# Minibinder edits at the interface with Cmr5

The target is the CRISPR type III-B/RAMP module-associated protein Cmr5 from Ligilactobacillus agilis.

Target sequence: MEIKHSGHKETFQKSEIFYETCQRLDVNVIALVKLQTAIQASNNARDVKTFRKILQETMLGVLYLTKFRDALLDELKQANNGAYRCLAQSLHDRPKELYSTLNEFKSWIDKLTASQN

Starting binder sequence: SEYNLTPEERKESLIDFIDDALDSGEVTDEEQREELRETREKVKEADYVSSKDVIKIYLMAMKYMLNN

Predicted complex (target, then binder):
Amino acid sequence: MEIKHSGHKETFQKSEIFYETCQRLDVNVIALVKLQTAIQASNNARDVKTFRKILQETMLGVLYLTKFRDALLDELKQANNGAYRCLAQSLHDRPKELYSTLNEFKSWIDKLTASQN
Amino acid sequence: SEYNLTPEERKESLIDFIDDALDSGEVTDEEQREELRETREKVKEADYVSSKDVIKIYLMAMKYMLNN
Repeated sequence: MEIKHSGHKETFQKSEIFYETCQRLDVNVIALVKLQTAIQASNNARDVKTFRKILQETMLGVLYLTKFRDALLDELKQANNGAYRCLAQSLHDRPKELYSTLNEFKSWIDKLTASQN
Repeated sequence: SEYNLTPEERKESLIDFIDDALDSGEVTDEEQREELRETREKVKEADYVSSKDVIKIYLMAMKYMLNN
């Protein structure tokens, strides 16, 4: 496995942005969990509106993350680094995991609000 | 697909990366080297290393190599 300073500095910086973006999205997911609990308890219309806003913002964040991931994966392939395989799998999986969670939230809130006619 | 590693292949790839960082000569601080060794042992003992942890470990090792 070969690790090069100059080629890896830009890749490192982009990997940091990826990781930091994931952390911000995780904070939003935590907020969605808390709002879900509050909505189940009281079904407050303001909480539903806030939930949908955060959900939409978080889903847009995941789309940004996938575009950034594709650029990062291209750079990792150029490095021909043995760690590339594990990192590439993780970079590929992380947005999928987030999107799956967000789709579950979307299905739940859509079903809840549809039942309220 | 090149992204379909088994749990064992995943651990092997990550351990190889940590070993390469330690063998590179670019991580000279002993506390940083010890942290990498401890991380290697945790990876070896884990059933599965999450995607978040893989990225975190990669960033830690890269930071130590680039800042020395």

All structures here are computed, and every effect on binding is a judgement drawn from a predicted interface, with nothing measured.

## The binder's loops and the target's Tyr19

The first variant puts glutamine in place of Glu26, a binder loop residue that only grazes the target's His5. The modelled interface is essentially unchanged, and the starting design remains the incumbent, the best design so far and the base for the next edit. Gln26 makes no consistent target contact, which suggests that the negative charge contributes little.

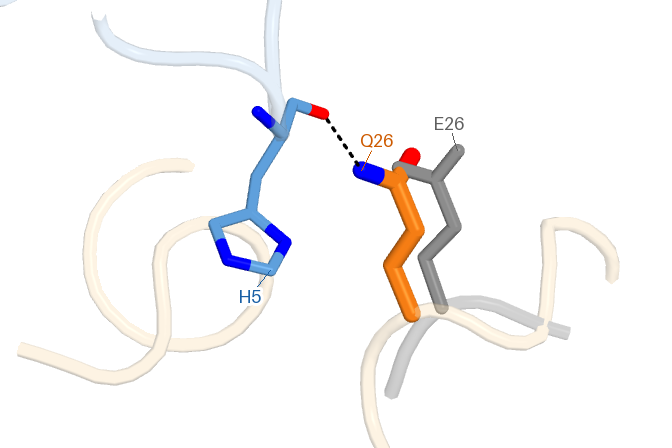
Glutamine (orange) in place of the binder's Glu26 (gray), with the target's His5 (blue). In every panel, a dashed line is a polar contact in that particular model; only those that persist from model to model count as bonds in the text.

On helix 3, the binder's Lys56 rests against the target's Tyr19. With arginine in place of Lys56, predicted binding stays about level, and the edit is not kept. Arginine meets the same tyrosine, probably because both side chains offer a long aliphatic stem to the ring.

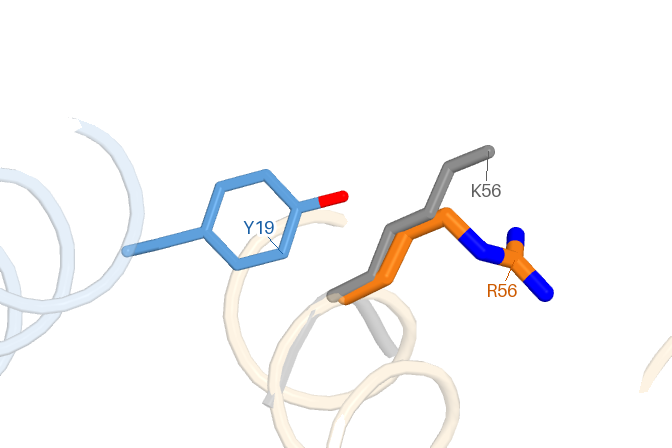
Arginine in place of the binder's Lys56, with the target's Tyr19.

Lysine in place of Glu26 reverses the charge of the binder loop position that brushes the target's His5. This variant is neither a better nor a poorer predicted binder and is set aside. Lys26 finds no lasting partner, while the binder's Asp20 and Met62 lose touch with the target's Met1 and His8, respectively. Those contacts appear dispensable in this design.

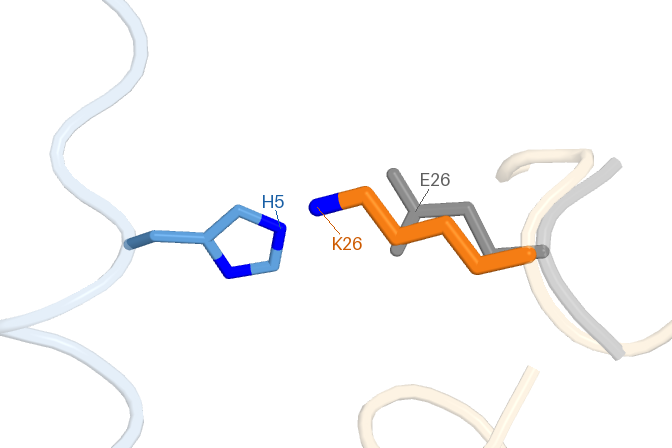
Lysine in place of the binder's Glu26, with the target's His5.

In the binder's N-terminal loop, Leu5 lies against the target's Arg85, Cys86 and Gln89 and makes a backbone hydrogen bond to that glutamine. Valine in place of Leu5 is predicted to destabilize the complex, so leucine stays. Val5 retains these interactions except the one with Cys86. Nearby, the binder's Tyr3 and Asn4 gain hydrogen bonds, but Tyr3 loses its backbone bond to the target's Gln89. The binder also gives up Glu2's salt bridge to the target's Lys77 and Arg10's hydrogen bond to the target's Ser90. The shorter side chain may seat the whole loop less well.

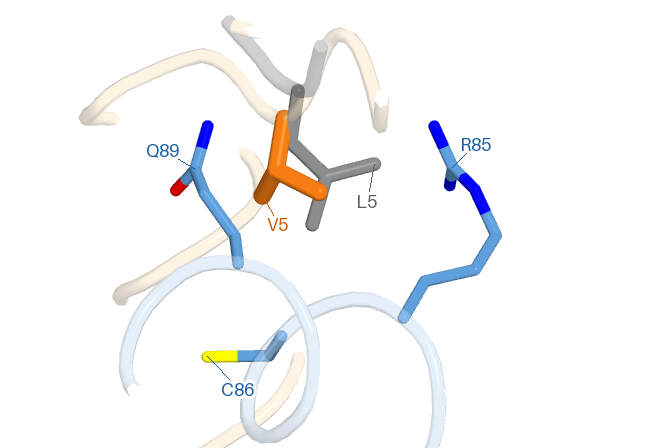
Valine in place of the binder's Leu5, with the target's Arg85, Cys86 and Gln89.

Tyrosine in place of Glu26 brings an aromatic ring to the binder loop that skims the target's His5. The modelled interface fares much as before, and the incumbent stands. Both Tyr26 and the binder's Leu66 now reach the target's Ile3, so extra packing near the target's N-terminus seems to be worth little.

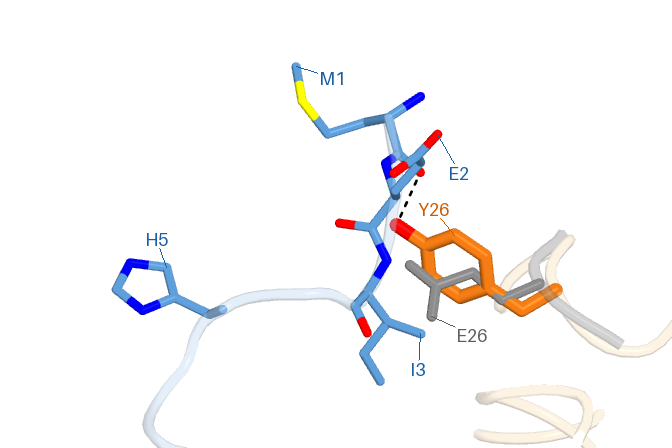
Tyrosine in place of the binder's Glu26, with the target's Met1, Glu2, Ile3 and His5.

## The surface around the target's Ser90

The next variant has asparagine in place of Ile55, a residue of binder helix 3 that nestles among the target's Phe18, Tyr19, Ser90 and Leu91. It is expected to be a far weaker binder and is discarded. No reliable bound arrangement emerges, so its contacts cannot be described. A polar amide is probably a poor match for this largely hydrophobic patch, where it would shed water with few hydrogen bonds in return.

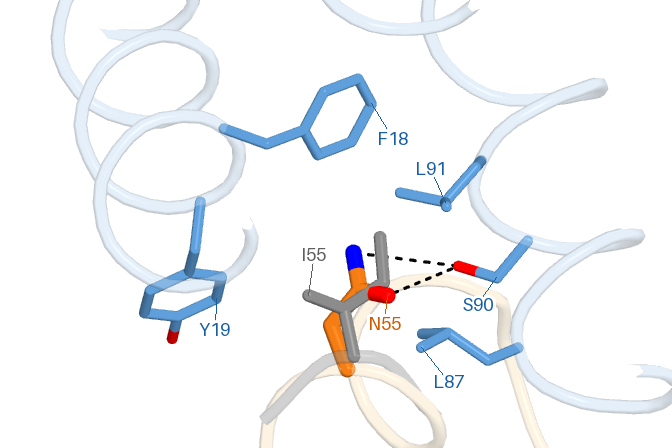
Asparagine in place of the binder's Ile55, with the target's Phe18, Tyr19, Leu87, Ser90 and Leu91.

From helix 1, the binder's Arg10 touches the target's Cys86 and hydrogen bonds to its Gln89 and Ser90. Lysine in place of Arg10 leaves the predicted stability of the complex about the same and is not adopted. Lys10 lies against Cys86 and Gln89 without those hydrogen bonds. The binder's Asn4 gains a backbone bond to Gln89, and its Leu5 leaves Cys86. Arginine's hydrogen bonds therefore look either minor or replaceable.

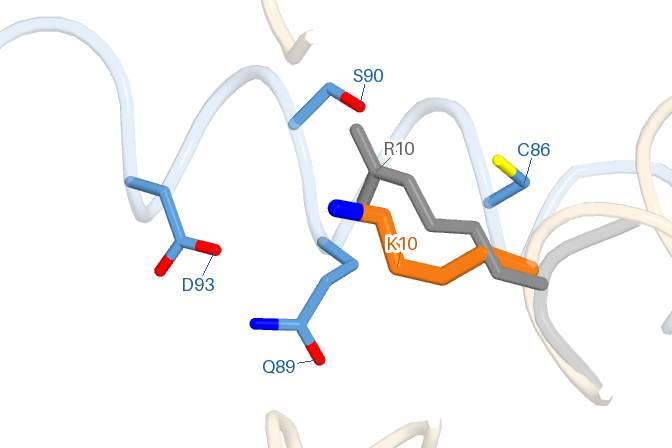
Lysine in place of the binder's Arg10, with the target's Cys86, Gln89, Ser90 and Asp93.

Isoleucine in place of Val54 adds a carbon to a side chain of binder helix 3 that contacts the target's Cys86 and Ser90. The modelled interface improves greatly, and this variant becomes the incumbent. Ile54 itself touches only Ser90. Elsewhere in the binder, Asn4 gains a backbone hydrogen bond to the target's Gln89, Arg10 trades its bond to that residue for packing, Phe17 reaches the target's Gly82, and Leu5 leaves the target's Arg85 and Cys86. These mixed changes do not readily explain so large a gain, although the added bulk may settle the helix more favorably.

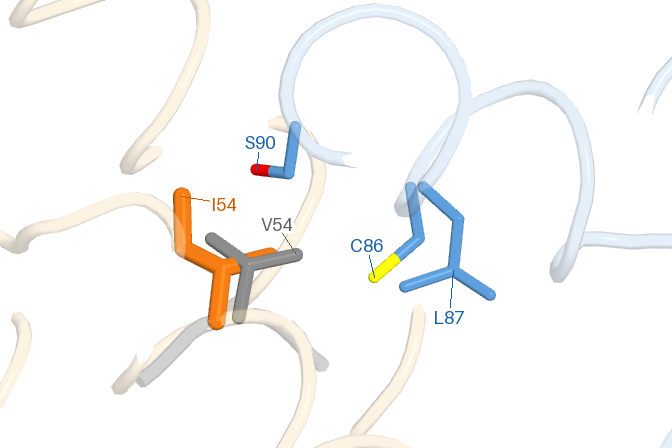
Isoleucine in place of the binder's Val54, with the target's Cys86, Leu87 and Ser90.

## The nonpolar faces of binder helices 1 and 3

Farther along helix 3, the binder's Leu59 sits among the target's Phe12, Ser15, Glu16 and Tyr19. Methionine in place of Leu59 gives a much poorer predicted binder than the incumbent, which keeps its leucine. Met59 holds the other contacts but loses Ser15, which now hydrogen bonds to the binder's Tyr58. The binder's Tyr3, Asn4 and Arg10 also lose interactions with the target's Gln89. Since both side chains are hydrophobic, leucine's compact, branched shape is the likely advantage.

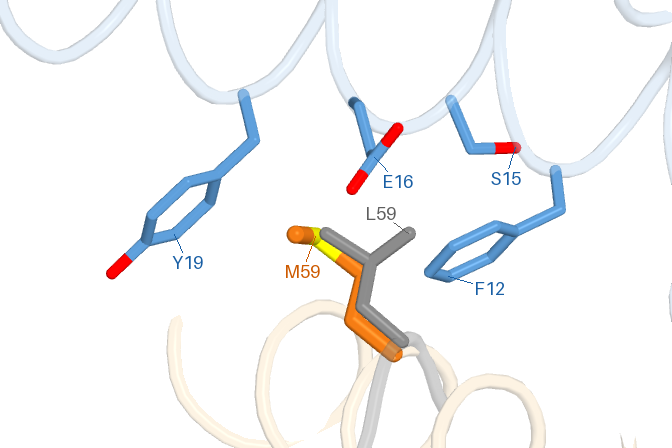
Methionine in place of the binder's Leu59, with the target's Phe12, Ser15, Glu16 and Tyr19.

Valine in place of Ile55 trims a binder side chain that, in the incumbent, touches the target's Phe18, Tyr19, Leu87, Ser90 and Leu91. The edit is predicted to destabilize the complex severely and is dropped. Val55 reaches only Tyr19, and a new hydrogen bond from the binder's Ser13 to the backbone of the target's Cys86 does not compensate. Together with the asparagine variant, this suggests that the site needs both nonpolar character and enough length to fill it.

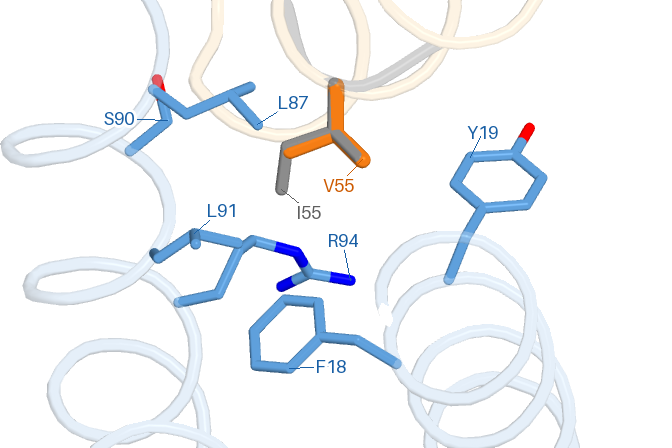
Valine in place of the binder's Ile55, with the target's Phe18, Tyr19, Leu87, Ser90, Leu91 and Arg94.

The binder's Tyr58, also on helix 3, leans on the target's Ala83 and Leu87. With arginine in place of Tyr58, the modelled interface deteriorates sharply, so tyrosine is retained. The variant cannot be placed on the target with any certainty. A flexible, charged side chain is presumably a poor substitute for a ring covering these nonpolar residues.

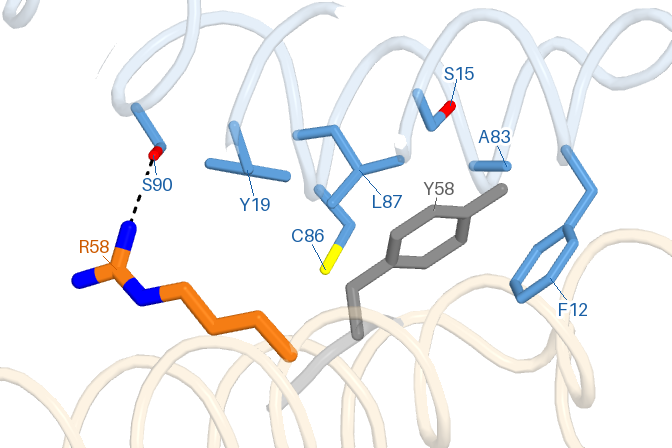
Arginine in place of the binder's Tyr58, with target residues including Ser15, Ala83, Cys86 and Leu87.

Tryptophan in place of Phe17 enlarges the ring that binder helix 1 sets against the target's Gly82, Ala83 and Cys86. The result is expected to be a much weaker binder and is not carried forward. Trp17 keeps only Ala83, and the binder's Glu2 loses a hydrogen bond to the target's Tyr84. Gains elsewhere, including a salt bridge from the binder's Arg10 to the target's Asp93, do not make up the difference. The indole may be too large to lie where the phenyl ring does.

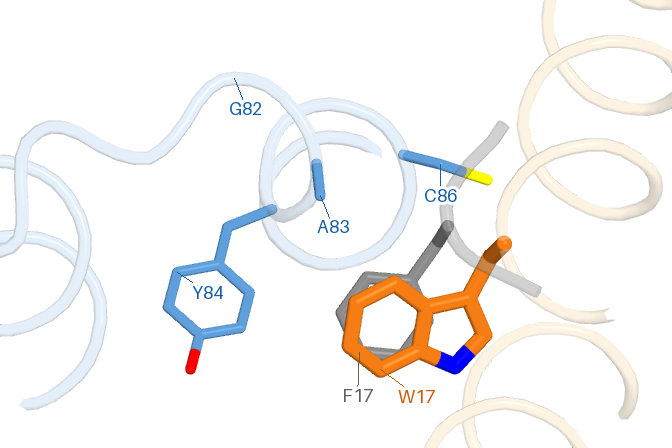
Tryptophan in place of the binder's Phe17, with the target's Gly82, Ala83, Tyr84 and Cys86.

Toward the end of helix 3, the binder's Met62 contacts the target's Phe12. Threonine in place of Met62 yields a far poorer predicted binder, and methionine stays. Thr62 still touches Phe12, so the local contacts do not explain the loss. Among more distant shifts, the binder's Ile55 leaves the target's Leu87, and the binder's Phe17 leaves the target's Gly82. Threonine is shorter, more polar and less suited to a helix, any of which could disturb the fit.

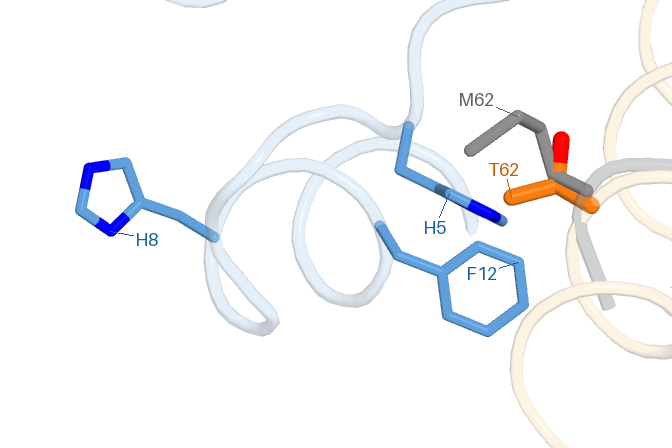
Threonine in place of the binder's Met62, with the target's His5, His8 and Phe12.

## The polar margins of the interface

Asparagine in place of Ser51 alters the start of binder helix 3, where serine touches the target's Ser90 and Arg94. This edit is predicted to stabilize the complex and joins Ile54 in the incumbent. Asn51 both contacts and hydrogen bonds to the target's Ser90 and Glu97, and its longer amide plausibly spans partners that serine cannot. Among other gains and losses, the binder's Leu5 returns to the target's Arg85 and Cys86, while the binder's Tyr3 loses a backbone bond to the target's Gln89.

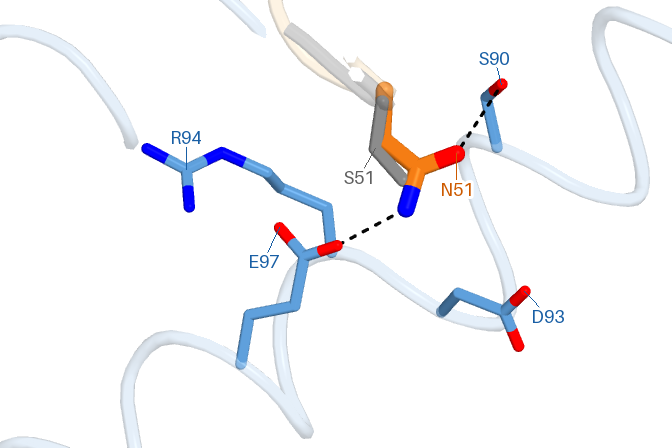
Asparagine in place of the binder's Ser51, with the target's Ser90, Asp93, Arg94 and Glu97.

In this incumbent, the binder's loop residue Glu26 rests on the target's Ser6. With methionine in place of Glu26, the modelled interface deteriorates, and glutamate is kept. Met26 merely brushes the target's Lys4. Losing the Ser6 contact may matter here, whereas the earlier, neutral edits at this position began from a design in which glutamate had almost no contact to lose.

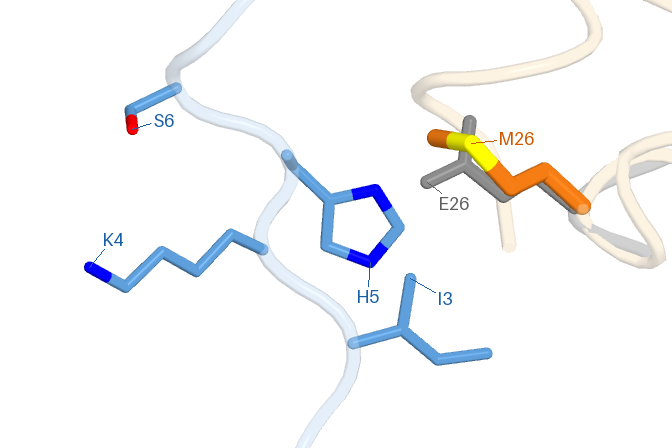
Methionine in place of the binder's Glu26, with the target's Ile3, Lys4, His5 and Ser6.

On helix 1, the binder's Ser13 scarcely reaches the target's Cys86. The variant with histidine in place of Ser13 is expected to be a stronger binder and takes over as the incumbent. His13 lies against the target's Arg85 and Cys86, so its ring probably fills space that serine leaves empty.

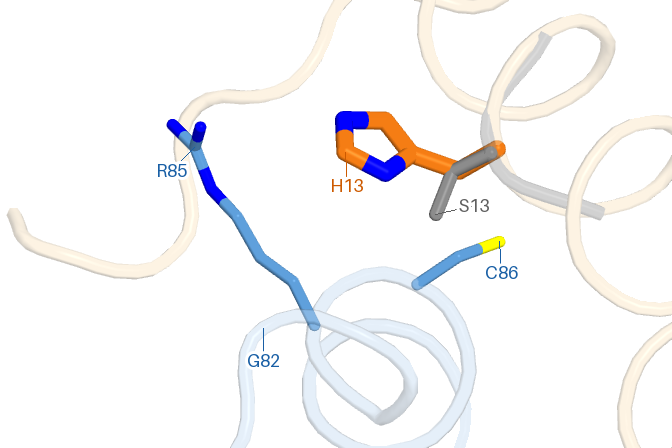
Histidine in place of the binder's Ser13, with the target's Gly82, Arg85 and Cys86.

Tryptophan in place of Lys56 puts a large ring on binder helix 3 where lysine meets the target's Tyr19. Predicted binding hardly moves, and the incumbent is unchanged. Trp56 contacts the same tyrosine and adds no partner. Since lysine, arginine and tryptophan perform alike, this contact appears indifferent to whether the side chain is charged or aromatic.

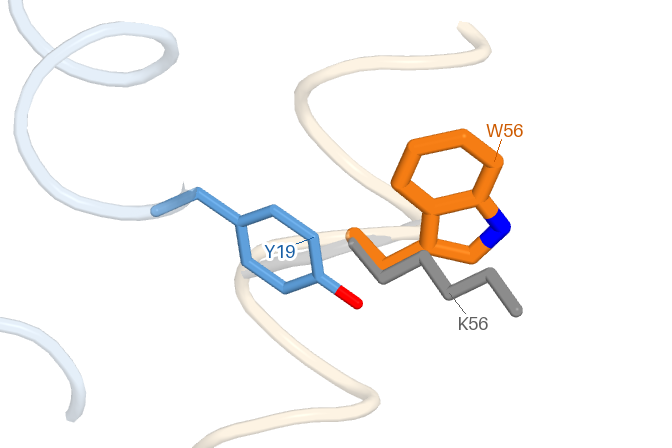
Tryptophan in place of the binder's Lys56, with the target's Tyr19.

## The interface as a whole

The best design carries histidine in place of Ser13, asparagine in place of Ser51 and isoleucine in place of Val54. It is a far better predicted binder than the starting design, and its interface is modelled with confidence.

Final binder sequence: SEYNLTPEERKEHLIDFIDDALDSGEVTDEEQREELRETREKVKEADYVSNKDIIKIYLMAMKYMLNN

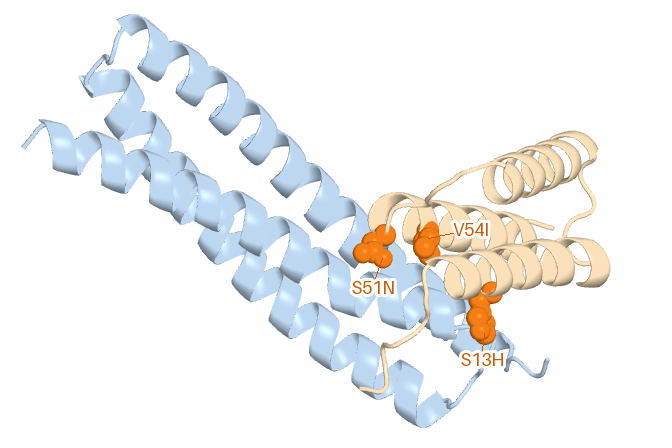
The final complex, with the target in pale blue, the binder in pale orange and the binder's His13, Asn51 and Ile54 as orange spheres.

Against Cmr5, the predictions favor a closely fitted nonpolar face on binder helix 3. They prefer isoleucine at position 54 beside the target's Cys86 and Ser90, and isoleucine at 55 among the target's Phe18, Tyr19, Leu87 and Leu91. The face continues with a tyrosine ring at 58 over the target's Leu87, then a branched leucine at 59 and a long methionine at 62 against the target's Phe12.

Around this core, the favored binder has leucine at 5 and histidine at 13 against the target's Arg85 and Cys86, phenylalanine at 17 on the target's Ala83, and an amide at 51 that hydrogen bonds to the target's Ser90 and Glu97. Binder positions 10 and 56 tolerate the replacements tried, and nothing tried at 26 improves on glutamate.

The predictions argue against shortening the binder's Leu5 or Ile55, introducing a small polar residue at 55 or 62, placing arginine at 58, enlarging Phe17, or using methionine at 26 or 59. In the core they favor exact shape as well as hydrophobicity, since a single carbon added at 54 greatly improves the modelled interface and a single carbon removed at 55 greatly worsens it.